Nanobody substitutions on a PC4 C-terminal domain-containing protein

A tryptophan stands out on this target surface. It is the only one at the site, a broad aromatic face set among strands that also carry glutamate, lysine and arginine. A binder here has to satisfy greasy and charged neighbors at once. The target is the transcriptional coactivator p15 (PC4) C-terminal domain-containing protein from an unclassified member of Candidatus Margulisiibacteriota, and the binder is a nanobody.

Target sequence: MSDNQIKEIGFIEKNNKSRYVVTTTEWRNNHYFDIREYYVDDGDEWKPTKKGVRLSVEFLPELMDMLKKVEIDTKVKKE

Starting nanobody sequence: QVQLQESGGGLVQPGGSLRLSCAASGLISGNVARSWYRQAPGKERELVATTFSLSGITQYADSVKGRFTISRDNAKNTVSLQMNSLKPEDTAVYYCNLQEFRTDSMKSYWGQGTQVTVSS

Folding the sequences together gives this model.
Amino acid sequence: MSDNQIKEIGFIEKNNKSRYVVTTTEWRNNHYFDIREYYVDDGDEWKPTKKGVRLSVEFLPELMDMLKKVEIDTKVKKE
Amino acid sequence: QVQLQESGGGLVQPGGSLRLSCAASGLISGNVARSWYRQAPGKERELVATTFSLSGITQYADSVKGRFTISRDNAKNTVSLQMNSLKPEDTAVYYCNLQEFRTDSMKSYWGQGTQVTVSS
């Protein structure tokens, strides 16, 4: 039987109610990357939302190359 | 049920140091994030520092980088926050937080908080 092995890489807190969570998952010898918005309920439990992307890790090198090309306008304030 | 207890808060002069500690008890998986949050009067709670158990990544709020260091002692289930070069704006109640990763959620556990006051 296959086991789902989830490894938390980290998260980026967007605000007190929302964060982006990065995980990897191994399932039946397949490896997936997932970045996804989680939302906290009133019971202090963070739940995944449908806002996210899951892809096979084989595509990560291409994705990372594209991300390195992202330019941020210097007029955007980080506060 | 996970229980968290902070210690080490107090009153300190600007430029001083404090070390906060948070002991965790109960059933704890090895897939957790350990964090410190703080809340000053009239402000929203903010994330100060996090350490992720599996990846080993640490993260800090921009306002504390270079001054605060998060560390953990896995044998004692303790996470600590070393706070150096303290400023009046660091005055807040500091909360220890543990987030347990689950198959389809993250469960958040909170301590009761410890007061840090930076004043002349």
């Amino acid at each position: 039987m296959s086991d789902n092995q989830i490894k938390e890489i980290g998260f980026i807190e967007k605000n007190n109610k929302s964060r982006y969570v990065v995980t990897t998952t191994e399932w039946r010898n397949n490896h997936y990357f997932d970045i996804r918005e989680y939302y906290v309920d009133d019971g202090d439990e963070w739940k995944p939302t449908k806002k996210g992307v899951r892809l096979s890790v084989e595509f990560l090198p291409e994705l990372m190359d594209m991300l390195k090309k992202v330019e941020i306008d210097t007029k955007v304030k980080k506060e | 049920q996970v229980q968290l207890q902070e210690s080490g808060g107090g009153l300190v002069q600007p430029g001083g140091s404090l070390r906060l500690s948070c002991a965790a008890s109960g059933l704890i998986s090895g897939n957790v994030a350990r964090s410190w949050y703080r809340q000053a009067p009239g402000k929203e709670r903010e994330l100060v520092a996090t350490t992720f158990s599996l990846s080993g990544i640490t993260q800090y709020a921009d306002s504390v980088k270079g001054r605060f260091t998060i560390s953990r002692d896995n044998a004692k289930n303790t996470v600590s926050l070393q706070m150096n070069s303290l400023k009046p704006e660091d005055t807040a109640v500091y909360y220890c937080n543990l987030q347990e990763f689950r198959t389809d959620s993250m469960k958040s556990y909170w301590g009761q908080g410890t007061q840090v006051t930076v004043s002349s």

Residues are numbered sequentially along each chain. The structures are predictions, and every effect described is a model's estimate of the interface, with no experiment behind it.

In the starting design, the first baseline, the binder's CDR3 carried much of the contact. Its Met106 packed on target residues Phe11, Arg19, Val21, Tyr38 and Trp46, and neighboring Ser105, Lys107 and Ser108 bonded to Glu45, Gly43 and Asp44. The binder's CDR2 lay along the target strand from Lys7 to Phe11, and its framework Tyr37 reached Glu13 and Arg19.

1. This mutant carried two CDR2 substitutions, leucine 54 to phenylalanine and isoleucine 57 to valine. Leu54 had packed on the target's Lys7, while Ile57 came only loosely near Ile9. The modelled interface deteriorated sharply, so the starting design remained the baseline. The model no longer placed either new residue with confidence. A bulky aromatic ring may suit the charged surroundings of Lys7 poorly, but the two changes were not separated.

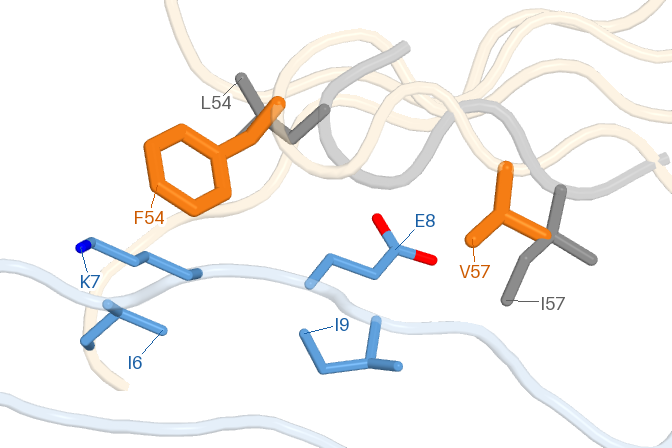
Binder leucine 54 to phenylalanine and isoleucine 57 to valine near target Ile6, Lys7, Glu8 and Ile9, with the old side chains gray, the new ones orange and the target's residues blue. The close-ups each come from a single predicted structure, whose polar contacts are dashed; the text goes by what most predictions agree on, which may be fewer bonds.

2. The next substitution was glutamine 99 to arginine, in CDR3. Gln99 had hydrogen-bonded to the target's Arg19. Predicted binding was reduced, and the baseline stayed put. Arg99 had no reliable placement in the model. The likely reason is charge: the substitution set a second positive side chain facing Arg19, where a neutral one had been.

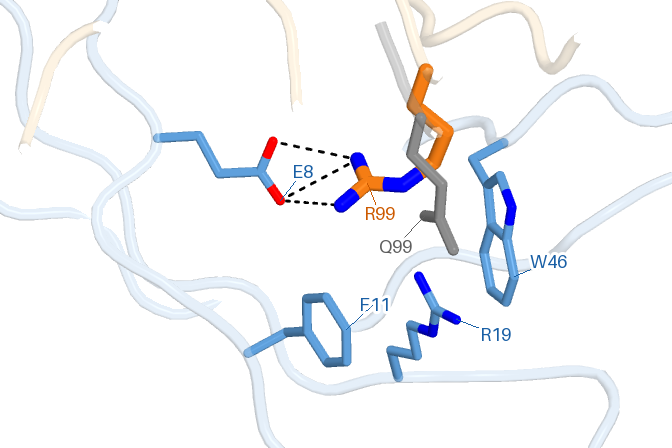
Binder glutamine 99 to arginine, shown with target Glu8, Phe11, Arg19 and Trp46.

3. Two substitutions came together here, leucine 54 to asparagine in CDR2 and methionine 106 to isoleucine in CDR3. Leu54 packed on Lys7; Met106 packed on Phe11, Arg19, Val21, Tyr38 and Trp46 and shared a backbone-to-backbone hydrogen bond with Trp46. The modelled interface improved, and this mutant became the baseline. Asn54 still packed on Lys7 and now also hydrogen-bonded to Glu8, as did neighboring Ser53. Ile106 kept Val21, Tyr38, Trp46 and the backbone bond, but lost Phe11 and Arg19. The polar asparagine probably suits Glu8 better than leucine did, though the pair shares the credit.

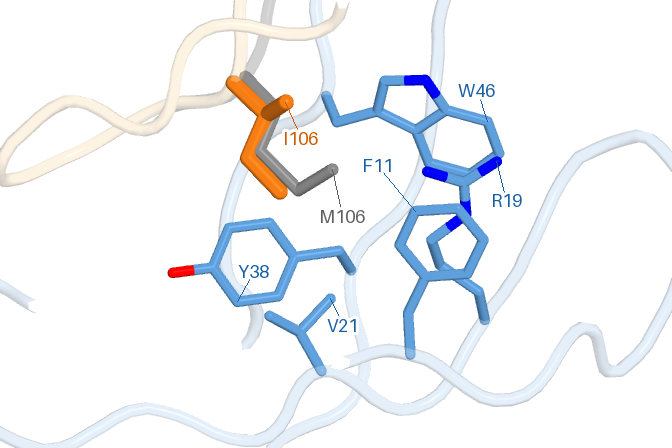
Binder methionine 106 to isoleucine, shown with target Phe11, Arg19, Val21, Tyr38 and Trp46.

4. Serine 55 to alanine, in CDR2, was paired with serine 108 to threonine, in CDR3. The side chain of Ser55 had bonded to the backbone of Ile9, and Ser108 had packed on Asp44 while sharing a backbone-to-backbone bond with it. Predicted binding was reduced, and the baseline was kept. Thr108 held its old contacts and even added hydrogen bonds to Asp44's backbone and to Trp46, whereas Ala55 had no steady contact. Alanine cannot replace serine's side-chain hydrogen bond, which may explain the loss, although the pair was not separated.

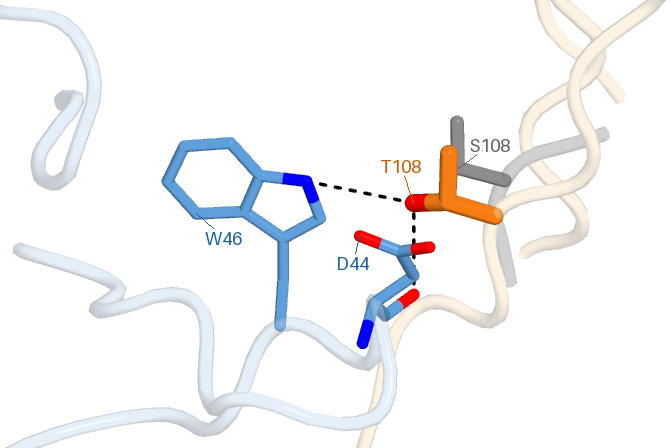
Binder serine 108 to threonine, shown with target Asp44 and Trp46.

5. This mutant combined two CDR3 substitutions, phenylalanine 101 to glycine and serine 108 to tyrosine. In the baseline, Phe101 packed on Glu8, Val21 and Thr23, and Ser108 sat against Asp44. The modelled interface deteriorated sharply, and the baseline was unchanged. Neither new residue could be placed with confidence. Glycine has no side chain to cover what Phe101 covered, and tyrosine is much larger than serine; either could have contributed.

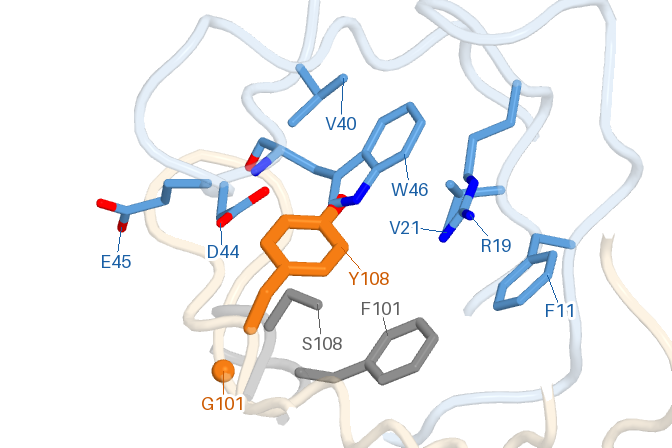
Binder phenylalanine 101 to glycine and serine 108 to tyrosine, laid onto the earlier design's pose, with target Phe11, Arg19, Val21, Val40, Asp44, Glu45 and Trp46.

6. Isoleucine 106 went back to methionine, alongside serine 108 to asparagine. Ile106 packed on Val21, Tyr38 and Trp46, and Ser108 on Asp44, each with a backbone-to-backbone bond. Predicted binding was reduced by a wide margin, leaving the baseline in place. The model lost its confident placement of both residues, so the contacts do not say why. Methionine had been tolerated at 106 in the starting design, next to a different residue 54, so the blame cannot be assigned to either substitution.

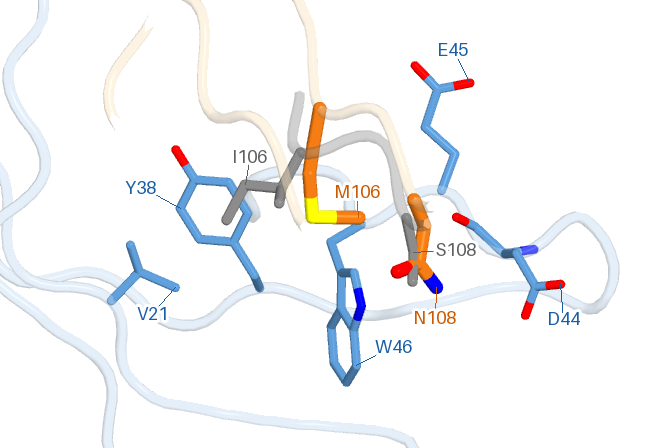
Binder isoleucine 106 to methionine and serine 108 to asparagine, laid onto the earlier design's pose, with target Val21, Tyr38, Asp44, Glu45 and Trp46.

7. Aspartate 104 to threonine was a single CDR3 substitution. Asp104 made only glancing contact with Trp46, Lys47 and Pro48. The modelled interface deteriorated, and the baseline held. Thr104 grazed Lys47 and Pro48 just as lightly, so contacts explain little. One possibility is that a negative charge near the positively charged Lys47 was worth keeping.

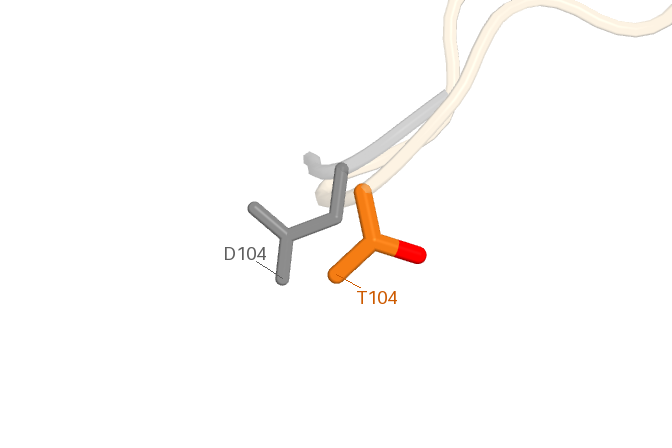
Binder aspartate 104 to threonine, with no target residue close enough to be drawn.

8. Here isoleucine 57 to proline, in CDR2, accompanied serine 105 to threonine, in CDR3. Ile57 was only loosely near Ile9, while Ser105 hydrogen-bonded to Glu45 and packed on Glu45 and Lys47. Predicted binding was reduced, and the baseline carried on. Thr105 kept Glu45 but lost Lys47. In CDR2, Phe52 lost Ile9, Asn54 lost Lys7, and Ser55 lost its bond to Ile9's backbone. Proline stiffens a chain, which may have disturbed the loop, but the pairing leaves that open.

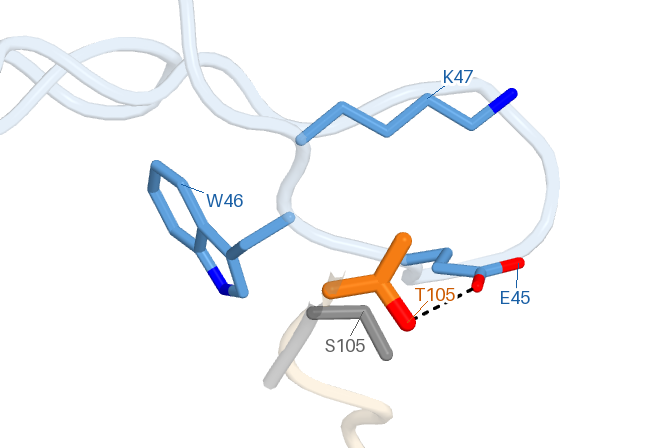
Binder serine 105 to threonine, shown with target Glu45, Trp46 and Lys47.

9. Glutamine 59 to phenylalanine changed the far end of CDR2. The side chain of Gln59 had hydrogen-bonded to the backbone of Phe11. The modelled interface deteriorated, and the baseline remained. Phe59 found no steady contact, and Asn54 lost its side-chain hydrogen bond to Glu8. The simplest reading is that phenylalanine's hydrocarbon side chain could not supply the hydrogen bond glutamine had made.

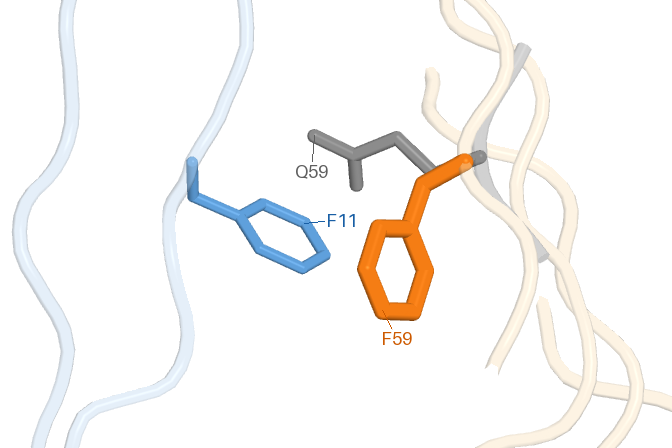
Binder glutamine 59 to phenylalanine, shown with target Phe11.

10. Serine 55 to proline was tested alone. Ser55 packed on Ile9 and bonded through its side chain to that residue's backbone. Predicted binding was reduced, so the baseline did not move. Pro55 still packed on Ile9 but lost the hydrogen bond; nearby, Phe52 lost its packing on Ile9 and Ser53 lost its bonds to Glu8. Proline has no polar side chain to replace serine's, a probable part of the cost.

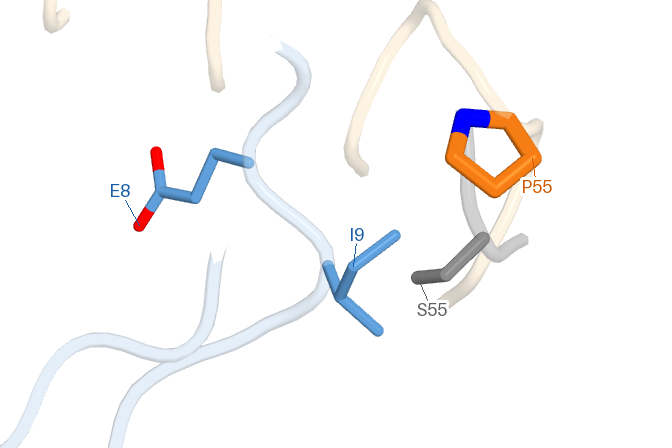
Binder serine 55 to proline, shown with target Glu8 and Ile9.

11. Valine 32 to threonine, in CDR1, came with isoleucine 106 to alanine, in CDR3. Val32 hydrogen-bonded to Glu8 through its backbone, and Ile106 packed on Val21, Tyr38 and Trp46. The modelled interface deteriorated sharply, and the baseline survived. Neither replacement had a trustworthy position. Alanine offers much less greasy surface than isoleucine, a plausible cause, though the threonine may also have mattered.

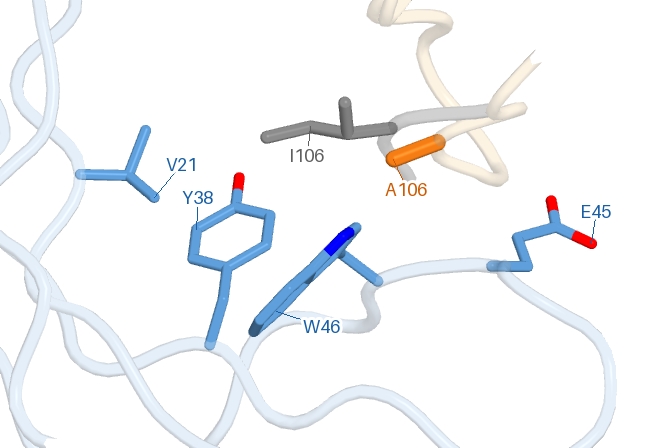
Binder isoleucine 106 to alanine, laid onto the earlier design's pose, with target Val21, Tyr38, Glu45 and Trp46.

12. Phenylalanine 52 to leucine was a single CDR2 substitution. Phe52 packed along Glu8, Ile9, Gly10 and Phe11. Predicted binding was reduced, and the baseline was retained. Leu52 touched only Glu8 and Gly10, and hydrogen bonds from Ser53 and Asn54 to Glu8 disappeared. A new salt bridge between the binder's Arg102 and Glu45 did not make up for this. Leucine is smaller and lacks the aromatic ring, which probably cost it the contact with Ile9 and Phe11.

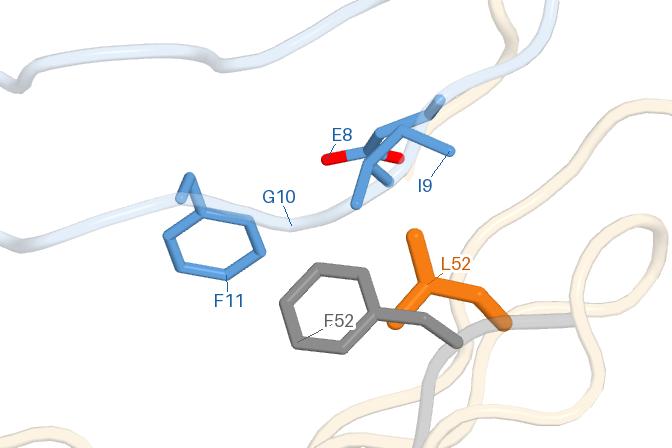
Binder phenylalanine 52 to leucine, shown with target Glu8, Ile9, Gly10 and Phe11.

13. Serine 55 and glutamine 59 both became isoleucine. Their side chains had bonded to the backbones of Ile9 and Phe11, respectively. The modelled interface deteriorated sharply, and the baseline stood. The model settled on no confident position for either isoleucine. Both substitutions removed side chains able to hydrogen-bond to the strand, a likely reason for the drop.

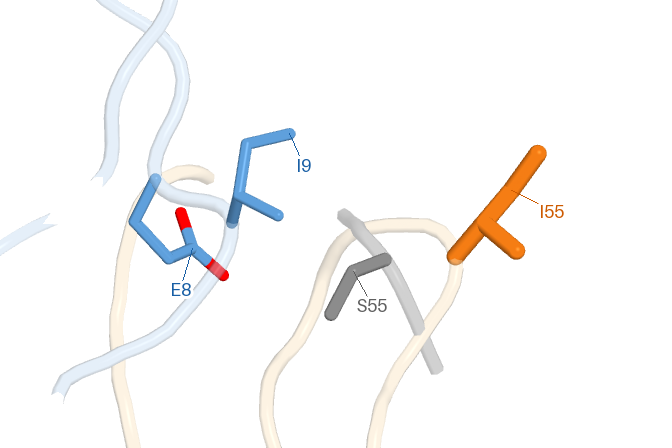
Binder serine 55 to isoleucine, laid onto the earlier design's pose, with target Glu8 and Ile9.

14. Serine 53 to glutamine tested a CDR2 residue that bonded to Glu8 through both its backbone and its side chain. Predicted binding was essentially unchanged, so the baseline was not replaced. Gln53 kept the backbone bond but lost the other, while Asn54 exchanged its side-chain bond with Glu8's side chain for one to Glu8's backbone. The preserved backbone bond may explain why the substitution mattered so little.

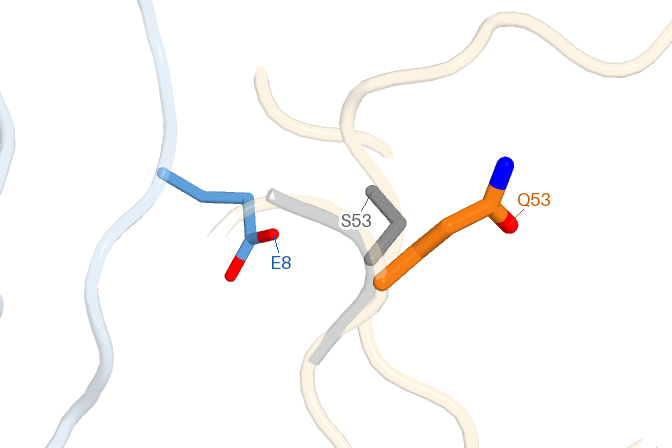
Binder serine 53 to glutamine, shown with target Glu8.

15. Threonine 103 to arginine altered a CDR3 residue that came only faintly near Asn4 and Ile6. The modelled interface was about the same, and the baseline was kept. Arg103 hovered just as loosely near Ser2 and Ile6. With so little contact before or after, the added size and charge probably had little to act on.

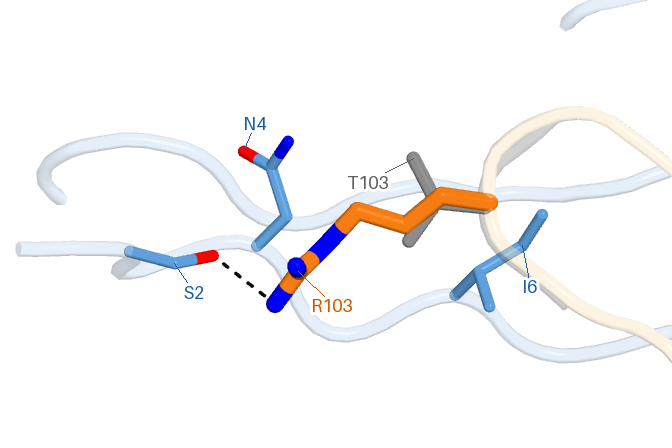
Binder threonine 103 to arginine, shown with target Ser2, Asn4 and Ile6.

16. Phenylalanine 52 to histidine was combined with threonine 103 to glycine. Phe52 packed on Glu8, Ile9, Gly10 and Phe11; Thr103 made only faint contact with Asn4 and Ile6. Predicted binding was greatly improved, and this mutant became the baseline. His52 kept all four packing partners and added a hydrogen bond to Glu8, while Gly103 stayed loosely near Ile6. Elsewhere, Phe101 gained Ile6 and Asp104 gained a backbone bond to Tyr38, although Ser53 lost its bonds to Glu8. Histidine is both aromatic and polar, which plausibly suits this mixed patch, but glycine's share is unknown.

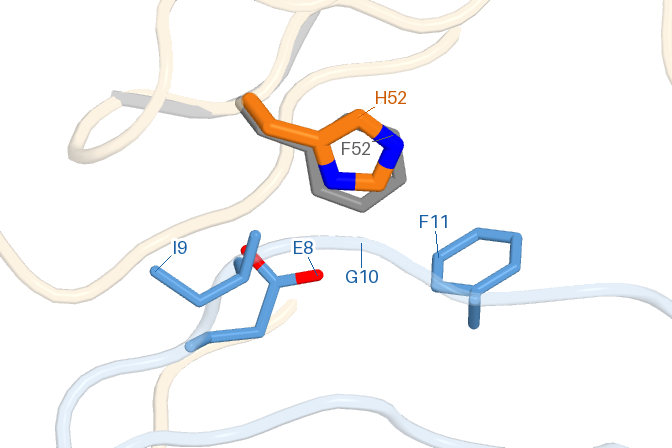
Binder phenylalanine 52 to histidine, shown with target Glu8, Ile9, Gly10 and Phe11.

17. Glutamine 99 to leucine returned to the CDR3 residue that hydrogen-bonded to Arg19. The modelled interface deteriorated, and the baseline was unaltered. Leu99 packed on Phe11 instead, and Tyr37 picked up a hydrogen bond to Arg19, but Phe101 lost Ile6 and Thr23. Leucine cannot hydrogen-bond through its side chain, and its new greasy contact apparently did not compensate.

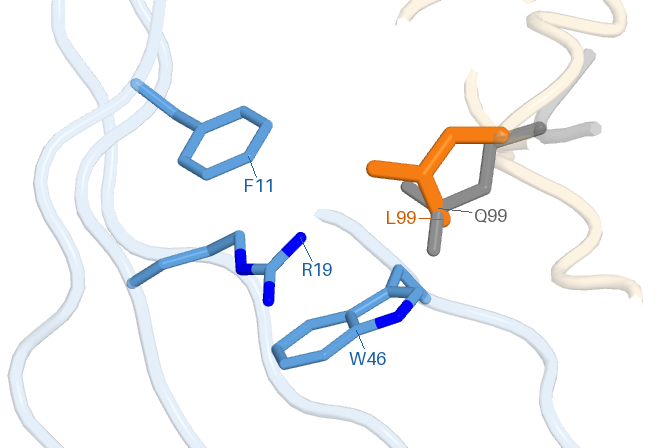
Binder glutamine 99 to leucine, shown with target Phe11, Arg19 and Trp46.

18. Glutamine 99 to glycine removed the side chain that bonded to Arg19. Predicted binding was improved, and the mutant became the baseline. Gly99 itself had no steady contact. Tyr37, however, now hydrogen-bonded to both Glu13 and Arg19 and packed on Glu13, while the binder's Trp110 lost a bond to Asp44. With no side chain at 99, there may be more room for Tyr37 to serve this charged pair.

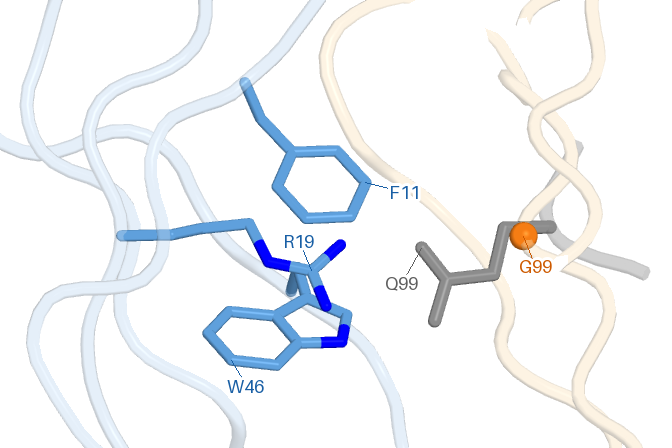
Binder glutamine 99 to glycine, shown with target Phe11, Arg19 and Trp46.

That last mutant is the overall best, predicted to be far better than the starting design. It carries histidine 52, asparagine 54, glycine 99, glycine 103 and isoleucine 106.

Final nanobody sequence: QVQLQESGGGLVQPGGSLRLSCAASGLISGNVARSWYRQAPGKERELVATTHSNSGITQYADSVKGRFTISRDNAKNTVSLQMNSLKPEDTAVYYCNLGEFRGDSIKSYWGQGTQVTVSS

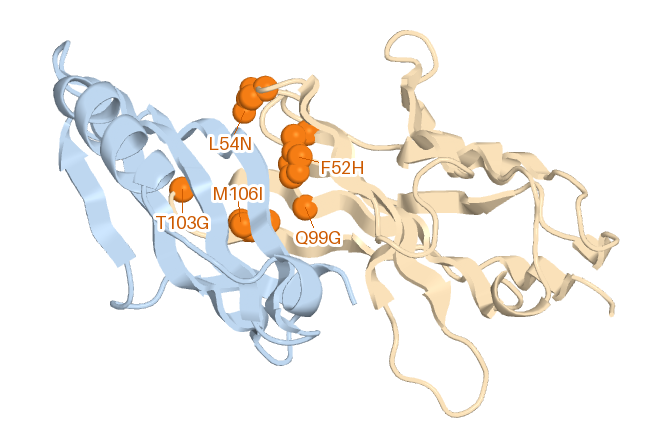
The whole final complex, with the target pale blue, the binder pale orange and the side chains that differ from the start as orange spheres.

What this target wants, as far as the predictions go, is a binder that mixes polar and greasy side chains in the right places. Along the strand from Lys7 to Phe11, they favor an aromatic residue at binder position 52, ideally one that can also hydrogen-bond to Glu8. Histidine fits that description, though it arrived together with glycine 103, and leucine alone fell short. Position 54 seems to prefer a polar side chain such as asparagine to a large greasy one, again from paired changes. Serine 55 and glutamine 59 look worth keeping for their bonds to the strand's backbone: proline at 55 and phenylalanine at 59 each cost predicted binding on their own.

Around Val21, Tyr38 and Trp46, the model favors a medium-sized greasy residue at 106. Isoleucine is the choice in the best design, but every test there came with a second substitution. Phenylalanine 101 and serine 108 appear valuable on similarly shared evidence, and aspartate 104 was better than threonine when tested alone. Near Glu13 and Arg19, tyrosine 37 carries the contact, and glycine at 99 was favored over glutamine, while arginine and leucine each did worse than glutamine. Positions 53 and 103 look more forgiving, since glutamine and arginine there changed almost nothing.

The things to avoid follow from this: a positive charge at 99 facing Arg19, side chains that cannot hydrogen-bond at 55 or 59, and a smaller, non-aromatic residue at 52.